# Stepwise substitutions in a minibinder against a DUF302 domain-containing protein

The target was a DUF302 domain-containing protein from Polyangiaceae.

Target sequence: MKEHNRLRIERLTARYARRIEETRPTAEAEFLREFDALRERVLRPQMEEFAGELRKAGHAPRLVFDEGHGRPSIELALGLREATATRNVVGFCVIRWTGYPLQVLAYLEVNPTPFDLDRFARPADVSPERVEQLLVEAIEQILVCNAP

Starting binder sequence: SKPSETSRRNAERFLKQLRFYEELFEALGAPEELKELRKEMKKRIKEYLKDPKGFKDAMELLWKIKMKVQRLGER

A model of the two together, with the target as the first chain:
Amino acid sequence: MKEHNRLRIERLTARYARRIEETRPTAEAEFLREFDALRERVLRPQMEEFAGELRKAGHAPRLVFDEGHGRPSIELALGLREATATRNVVGFCVIRWTGYPLQVLAYLEVNPTPFDLDRFARPADVSPERVEQLLVEAIEQILVCNAP
Amino acid sequence: SKPSETSRRNAERFLKQLRFYEELFEALGAPEELKELRKEMKKRIKEYLKDPKGFKDAMELLWKIKMKVQRLGER
Repeated sequence: MKEHNRLRIERLTARYARRIEETRPTAEAEFLREFDALRERVLRPQMEEFAGELRKAGHAPRLVFDEGHGRPSIELALGLREATATRNVVGFCVIRWTGYPLQVLAYLEVNPTPFDLDRFARPADVSPERVEQLLVEAIEQILVCNAP
Repeated sequence: SKPSETSRRNAERFLKQLRFYEELFEALGAPEELKELRKEMKKRIKEYLKDPKGFKDAMELLWKIKMKVQRLGER
């Protein structure tokens, strides 16, 4: 991509960051500590609950941490019985665009391209109620996509 | 016949991403190149609301739009 076009796209993507760009950004180390706390106190416990329900239905769910792309993350891999060769996940990760503040991204994947569910300027903006809603919505969509 | 709440929210997510790509095509000076893809994307979002198994078809088109933006940015 040509440099001037890359800069134009970067400026535009900054405008689509959530309105909390006006909020004073957390220092990177503090953001990452806050994400770790969110992950252990909210994301992991709730994903374990959904994993329990998936196991009762005969699936083999797994939680996957820090998926190996150099970014903090947690994913619930559904491990669907009928779709063992397909990547079916819902997750939360830290994302960074060059020159912009860190964000938390909630996403699902039922094909090679992740689908963005929501973005959060701070880990503290991720409420337990919002997590439950996102997990239900993602799991429902993934199950529909994999239904016979 | 009424779409589920999940499908309705995902349709909103598709439309938000489509609007984002519309602005990228404008910024790159090629708004006309998205015109037919936008029309087709809206059609697939409507089909998705009728049958949520259409999610993959909508995602495939969104991916094609993303790739077209990348190629456009290299010209």

All structures and binding outcomes here were computed, and none was tested experimentally.

## Step 1: p.Arg13Leu

Arg13, in the binder's first helix, packed against target Phe115 and Leu117, hydrogen-bonded to the Leu117 backbone and formed a salt bridge with Glu137, close to the like-charged Arg130.

The leucine variant was expected to be a much weaker binder, leaving the starting design as the incumbent. Leucine kept the packing but made neither polar bond, which probably cost more than escaping target Arg130 gained.

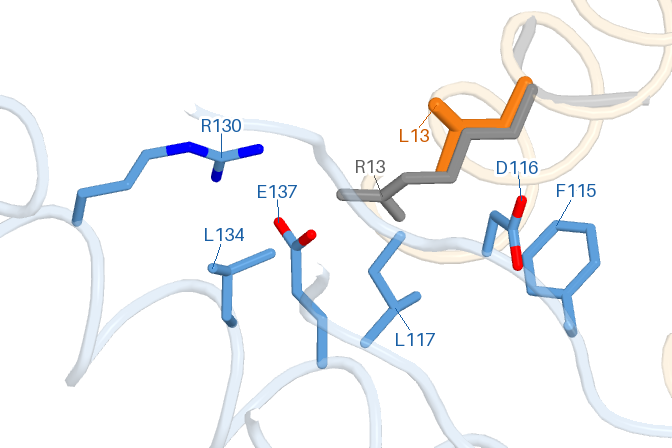
The p.Arg13Leu site, with the old side chain in gray, the new in orange, and target residues including Phe115, Leu117 and Glu137 in blue. These views use one predicted model apiece and draw its polar contacts as dashes; the text follows the consensus of the predictions, so the two can differ.

## Step 2: p.Arg75Met

The binder's C-terminal Arg75 hydrogen-bonded through its backbone to target Lys2.

Predicted binding was essentially unchanged, and the incumbent stayed. Methionine made no stable contact, and binder Phe20 and Glu23 lost their hold on target Thr13 and Tyr16, suggesting that these contacts contributed little.

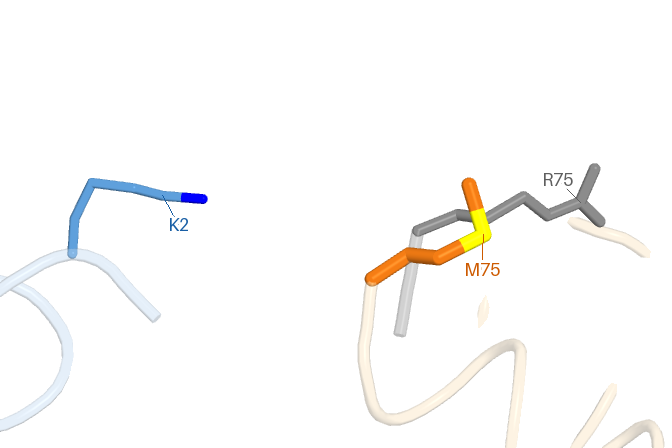
Close-up of p.Arg75Met with target Lys2.

## Step 3: p.Arg13Val

Valine replaced the binder arginine that linked target Phe115, Leu117 and Glu137.

A much weaker binder was expected, and the substitution was dropped. Valine reached only target Phe115. Like leucine, it could supply neither the salt bridge nor the hydrogen bond, and its poor helix propensity may have added to the cost.

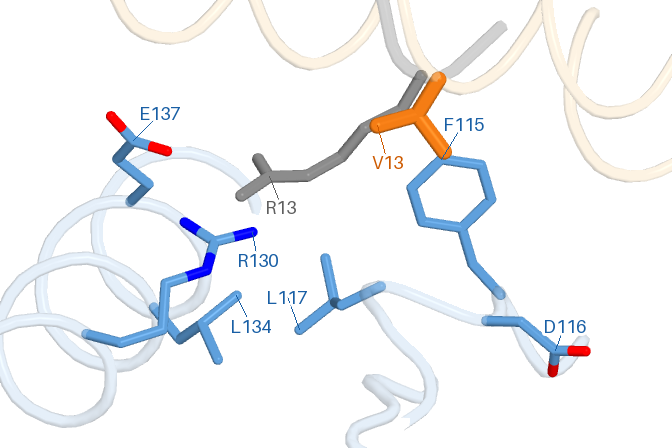
Close-up of p.Arg13Val with target residues including Phe115, Leu117 and Glu137.

## Step 4: p.Gly73Val

Gly73, at the end of the binder's third helix, made backbone hydrogen bonds with target Lys2 and Asn5.

This variant was expected to bind about as well as the incumbent and was not adopted. Valine merely grazed target Met1. Losing both bonds so cheaply again suggested that the target's N-terminus offered little grip.

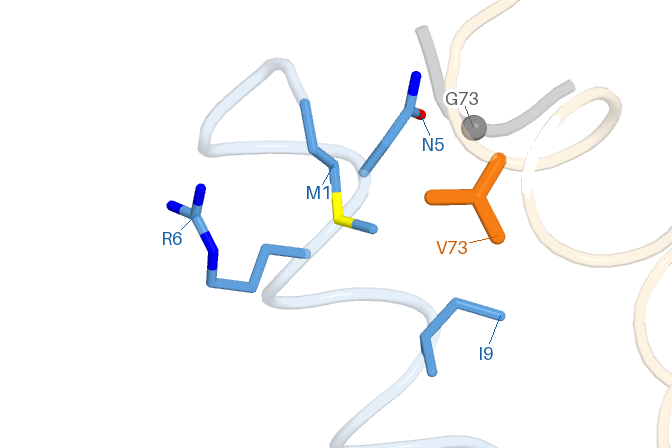
Close-up of p.Gly73Val with target Met1, Asn5, Arg6 and Ile9.

## Step 5: p.Arg13Phe, p.Phe14Ser and p.Met59Phe

All three binder residues touched target Phe115. Arg13 also held target Leu117 and Glu137, while Met59, in the third helix, reached Thr113.

The combination was expected to be a far weaker binder and was discarded. In a shifted pose, binder Phe13 lay along target Asp116 through Arg119, Ser14 had no lasting contact, and Phe59 touched only target Phe115. Losing the arginine was a plausible cause, though the other substitutions could have contributed.

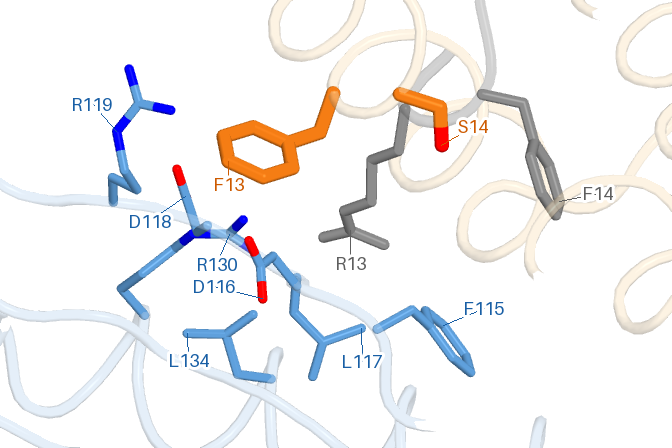
Close-up of p.Arg13Phe and p.Phe14Ser with target residues including Phe115 through Arg119.

## Step 6: p.Arg13Pro, p.Leu28Tyr and p.Phe55Trp

Besides Arg13 and its bonds to target Leu117 and Glu137, this step changed binder Leu28, which rested on target Asn5 and Ile9. Binder Phe55 nestled among target Leu108, Val110, Phe115, Gln141 and Cys145.

The result was expected to be a much weaker binder, so the incumbent stood. It docked differently, with binder Pro13 and Trp55 disengaged and Tyr28 against target Arg19, Glu22, Tyr100 and Pro101. Proline may have disrupted the helix, or tryptophan may have overfilled phenylalanine's site.

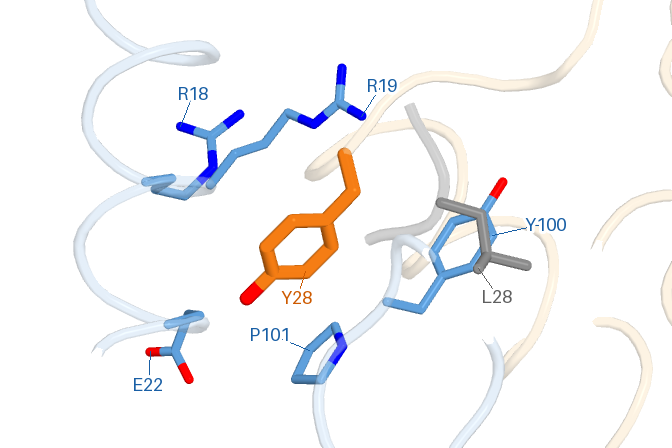
The p.Leu28Tyr site near target Arg19, Glu22 and Tyr100, with the old binder overlaid on the new pose.

## Step 7: p.Asn10Ser, p.Tyr48Asn and p.Gly73Asn

Binder Asn10 and the second helix's Tyr48 both hydrogen-bonded to target Gln141. Asn10 also touched target Phe115, and binder Gly73 bonded to target Lys2 and Asn5.

Expected to be a far weaker binder, this variant was rejected. It had no reliable pose from which to read contacts. Since position 73 had tolerated valine, shortening both partners of target Gln141 seemed the likelier cause.

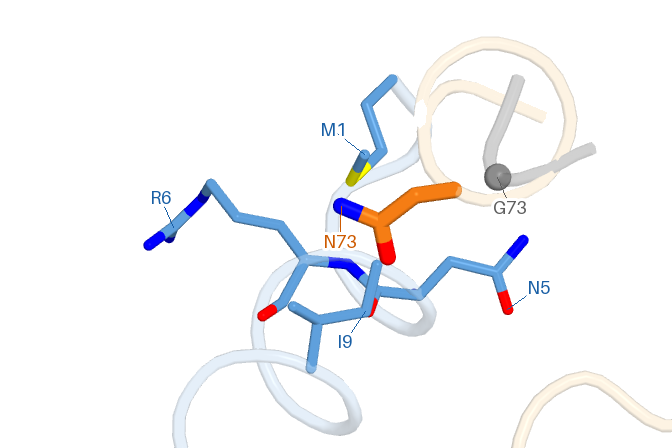
The p.Gly73Asn site near target Met1 and Asn5, with the variant overlaid on the earlier design's pose.

## Step 8: p.Arg9Phe

Binder Arg9, one turn from Arg13, also formed a salt bridge with target Glu137 near Arg130.

Phenylalanine was expected to make a much weaker binder and was not kept. The ring packed against target Gln133, Leu134 and Glu137, and the pose shifted. Added nonpolar contact apparently could not replace the charge pairing.

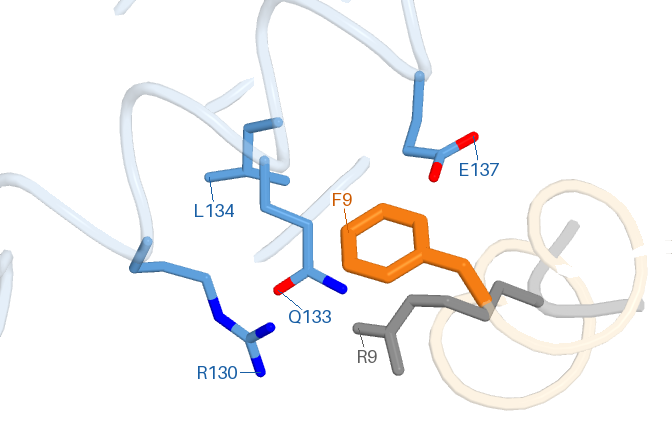
Close-up of p.Arg9Phe with target Arg130, Gln133, Leu134 and Glu137.

## Step 9: p.Trp63Glu

Trp63, in the binder's third helix, leaned on target Thr113.

The glutamate variant was expected to be a stronger binder and became the incumbent. Glu63 still packed against target Thr113 and added a hydrogen bond to its backbone. A flexible polar side chain probably suited this strand better than a bulky ring. Some contacts with the target's N-terminal region disappeared without preventing the gain.

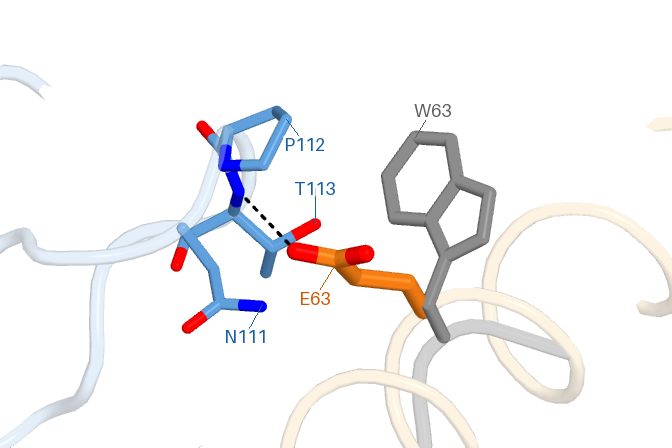
Close-up of p.Trp63Glu with target Asn111, Pro112 and Thr113.

## Step 10: p.Phe14Leu, p.Pro31Glu and p.Met59Ile

In the incumbent, binder Phe14 touched target Phe115, and binder Met59 touched target Asn111, Thr113 and Phe115. Pro31, in the binder's second helix, had no stable target contact.

A stronger binder was expected, and all three substitutions were carried forward. Binder Leu14 and Ile59 both stayed on target Phe115, Ile59 kept Thr113 too, and binder Glu31 remained unengaged.

Binder Arg13 gained a salt bridge to target Asp118, and binder Gln17 and Lys56 bonded to the backbones of target Asp116 and Asn111, respectively. Binder Asn10 loosened from target Phe115 and Gln141. The aliphatic pair may have let the helices settle closer to the strand, but no substitution was isolated.

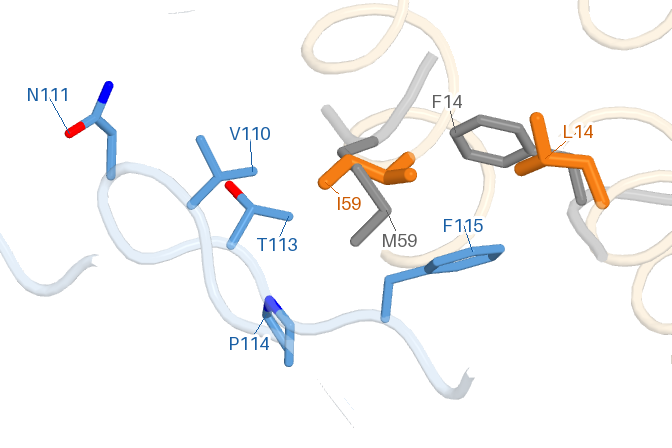
Close-up of p.Met59Ile and p.Phe14Leu with target residues including Thr113 and Phe115.

## Step 11: p.Phe20Asp, p.Lys53His and p.Leu62Ile

Binder Phe20 no longer had a stable contact. In the third helix, binder Lys53 hydrogen-bonded to the backbone of target Pro148, and binder Leu62 packed against target Phe115.

This set was expected to give a much weaker binder and was abandoned. Its placement was too uncertain to interpret. Histidine may have lacked lysine's reach, or aspartate and isoleucine may have disturbed the helices.

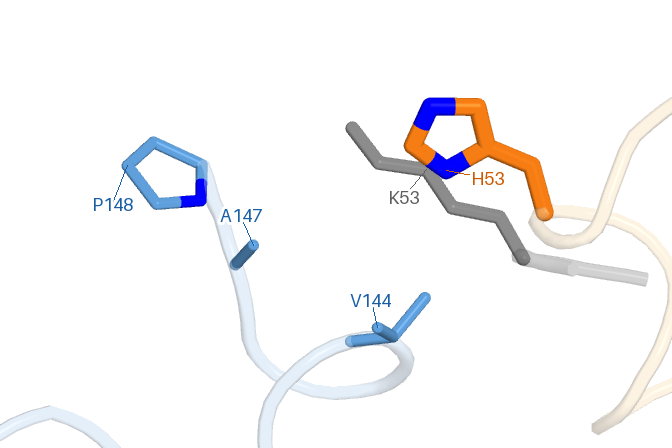
The p.Lys53His site near target Val144, Ala147 and Pro148, with the variant overlaid on the earlier design's pose.

## Step 12: p.Ala27Phe, p.Lys56His and p.Glu63Trp

Binder Ala27 brushed target Arg8 and Leu12, and binder Lys56 packed and bonded with target Asn111. Binder Glu63 by now only grazed target Pro114.

The incumbent held, as the variant was expected to be a far weaker binder. The pose moved, putting binder Phe27 on target Gly99 and Trp63 on Pro114, while His56 made only glancing contacts. Binder Arg13 lost target Asp118. Restoring tryptophan may have hurt, consistent with step 9, but it was not the only change.

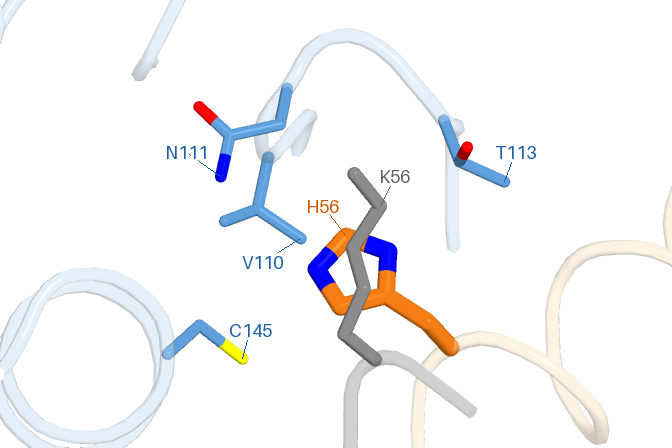
Close-up of p.Lys56His with target Val110, Asn111, Thr113 and Cys145.

## Step 13: p.Tyr48His, p.Pro52Asn and p.Lys56Tyr

Binder Tyr48 and the backbone of Pro52 both bonded to target Gln141. Pro52 also packed against target Val144, and binder Lys56 engaged target Asn111.

Here a much weaker binder was expected, and nothing was retained. No dependable pose emerged. As in step 7, disturbing the partners of target Gln141 was a possible cause, though tyrosine might also have crowded position 56.

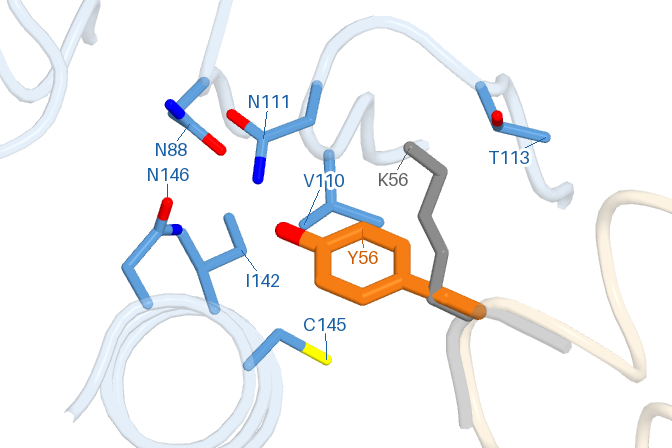
The p.Lys56Tyr site near target Val110, Asn111 and Cys145, with the variant overlaid on the earlier design's pose.

## Step 14: p.Ser7Thr

Ser7, in the binder's first helix, made only marginal contact with target Gln141.

Expected binding was about the same, so serine stayed. Threonine's contact was equally faint, and its extra methyl group apparently added nothing useful.

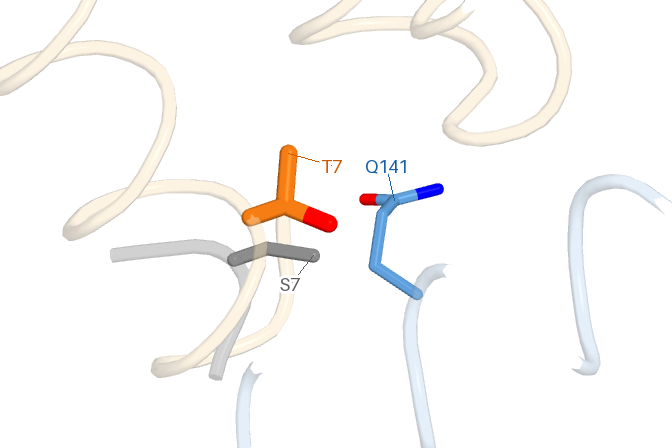
Close-up of p.Ser7Thr with target Gln141.

## Step 15: p.Ala27Arg, p.Pro52Thr and p.Glu60His

Binder Ala27 skimmed target Arg8 and Leu12, Pro52 engaged target Gln141 and Val144, and Glu60 rested on target Thr113.

Together, the substitutions were expected to yield a far weaker binder and were set aside. In a displaced pose, binder Arg27 packed and bonded with target Tyr100, while Thr52 and His60 scarcely reached their old partners, target Val144 and Thr113. The new peripheral contact probably came at the expense of the central fit.

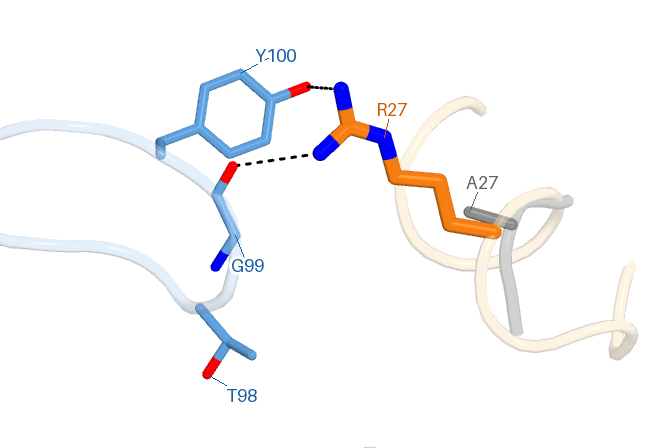
The p.Ala27Arg site near target Thr98, Gly99 and Tyr100, with the old binder overlaid on the new pose.

## Step 16: p.Leu24Met, p.Leu62Arg and p.Glu74Lys

Binder Leu24 packed against target Leu12, and binder Leu62 against target Phe115. Binder Glu74 had no lasting contact.

The variant was expected to be a weaker binder and did not replace the incumbent. Binder Met24 and Lys74 were unengaged, while Arg62 left target Phe115 and bonded to the Pro114 backbone. Giving up nonpolar cover on that ring was a plausible, though not isolated, cause.

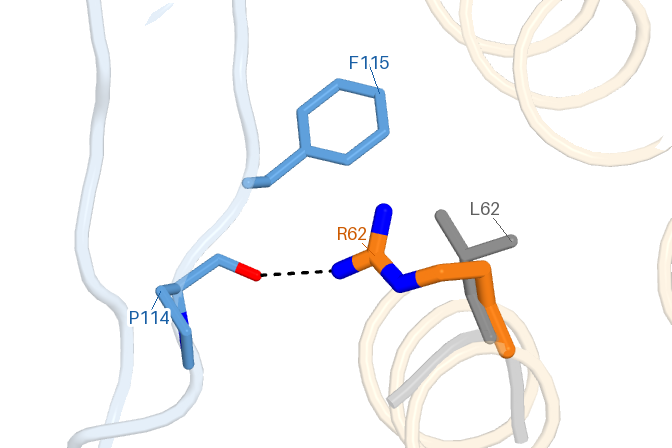
Close-up of p.Leu62Arg with target Pro114 and Phe115.

## Step 17: p.Phe20Glu, p.Lys56Leu and p.Glu60Gln

Binder Phe20 had no stable contact, Lys56 packed and bonded with target Asn111, and Glu60 touched target Thr113.

This combination was expected to be a stronger binder and took over as the incumbent. Binder Leu56 packed against target Val110, Gln60 stayed on target Thr113, and Glu20 remained free. Leucine may have extended the hydrophobic patch beside binder Phe55, though the gain belonged to the set. It also suggested that an acidic residue at position 20 was not in itself the trouble in step 11.

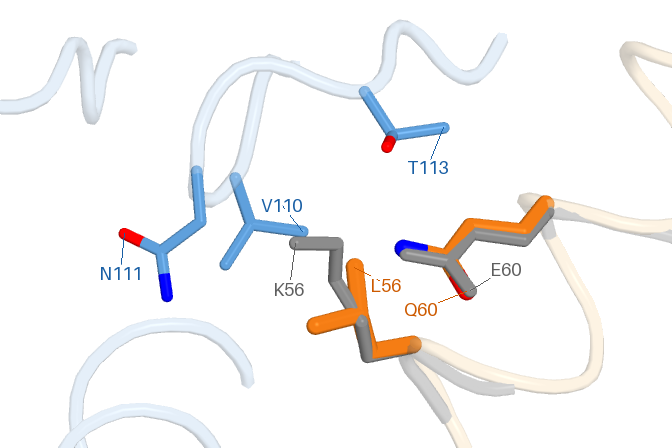
Close-up of p.Lys56Leu and p.Glu60Gln with target Val110, Asn111 and Thr113.

## Step 18: p.Asn10Thr, p.Lys53His and p.Ile59Ser

Binder Asn10 lightly touched target Phe115, Leu117 and Gln141. Binder Lys53 bonded to the backbones of target Ala147 and Pro148, and binder Ile59 packed against target Thr113 and Phe115.

A much weaker binder was expected, and the incumbent was kept. The variant had no trustworthy pose. Serine plausibly removed central hydrophobic packing, and histidine at position 53 had also featured in step 11, but neither was tested alone.

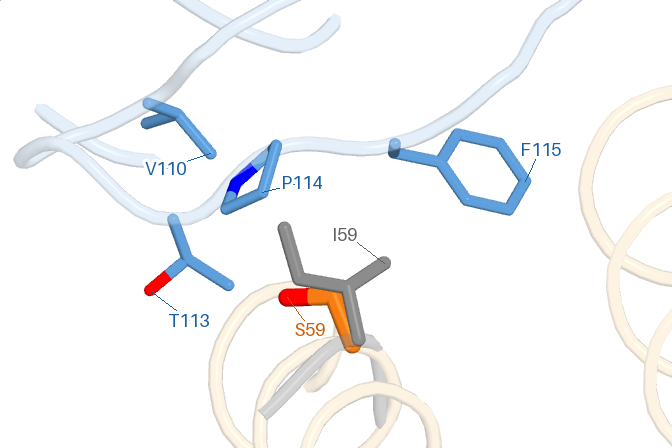
The p.Ile59Ser site near target Thr113 and Phe115, with the variant overlaid on the earlier design's pose.

## The final design

The best design came from step 17 and carried p.Phe14Leu, p.Phe20Glu, p.Pro31Glu, p.Lys56Leu, p.Met59Ile, p.Glu60Gln and p.Trp63Glu. It was expected to be a much stronger binder than the starting design, with a confidently modeled interface.

Final binder sequence: SKPSETSRRNAERLLKQLREYEELFEALGAEEELKELRKEMKKRIKEYLKDPKGFLDAIQLLEKIKMKVQRLGER

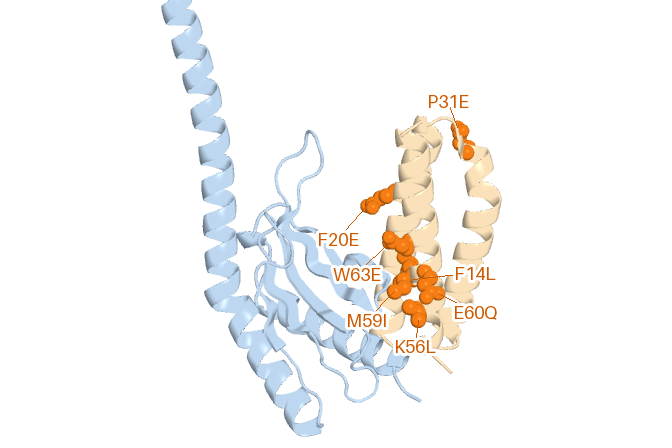
The final complex, with the target in pale blue, the binder in pale orange and side chains that differ from the start as orange spheres.

## What the predictions favored

The clearest preference, supported by single substitutions, was for arginine at binder positions 9 and 13. Both paired with target Glu137, and Arg13 also reached target Asp118 and the Leu117 backbone. Every variant with a nonpolar replacement was predicted to bind far more weakly.

Around target Phe115 and Val110, the predictions favored hydrophobic cover from binder Phe55 and the aliphatic Leu14, Leu56, Ile59 and Leu62. Near target Thr113 and Pro114, glutamate was preferred to tryptophan at binder position 63, and glutamine fitted at 60. Binder Tyr48, Pro52 and Lys53 held target Gln141, Val144 and the C-terminal backbone, and looked worth preserving, although they were only ever changed in combination.

The same caveat applied to what seemed best avoided: larger rings at binder position 55, aromatics at 56, polar residues at 59 and 62, and bulky side chains at 27. Contacts with the target's N-terminal region appeared dispensable and were absent from the final interface.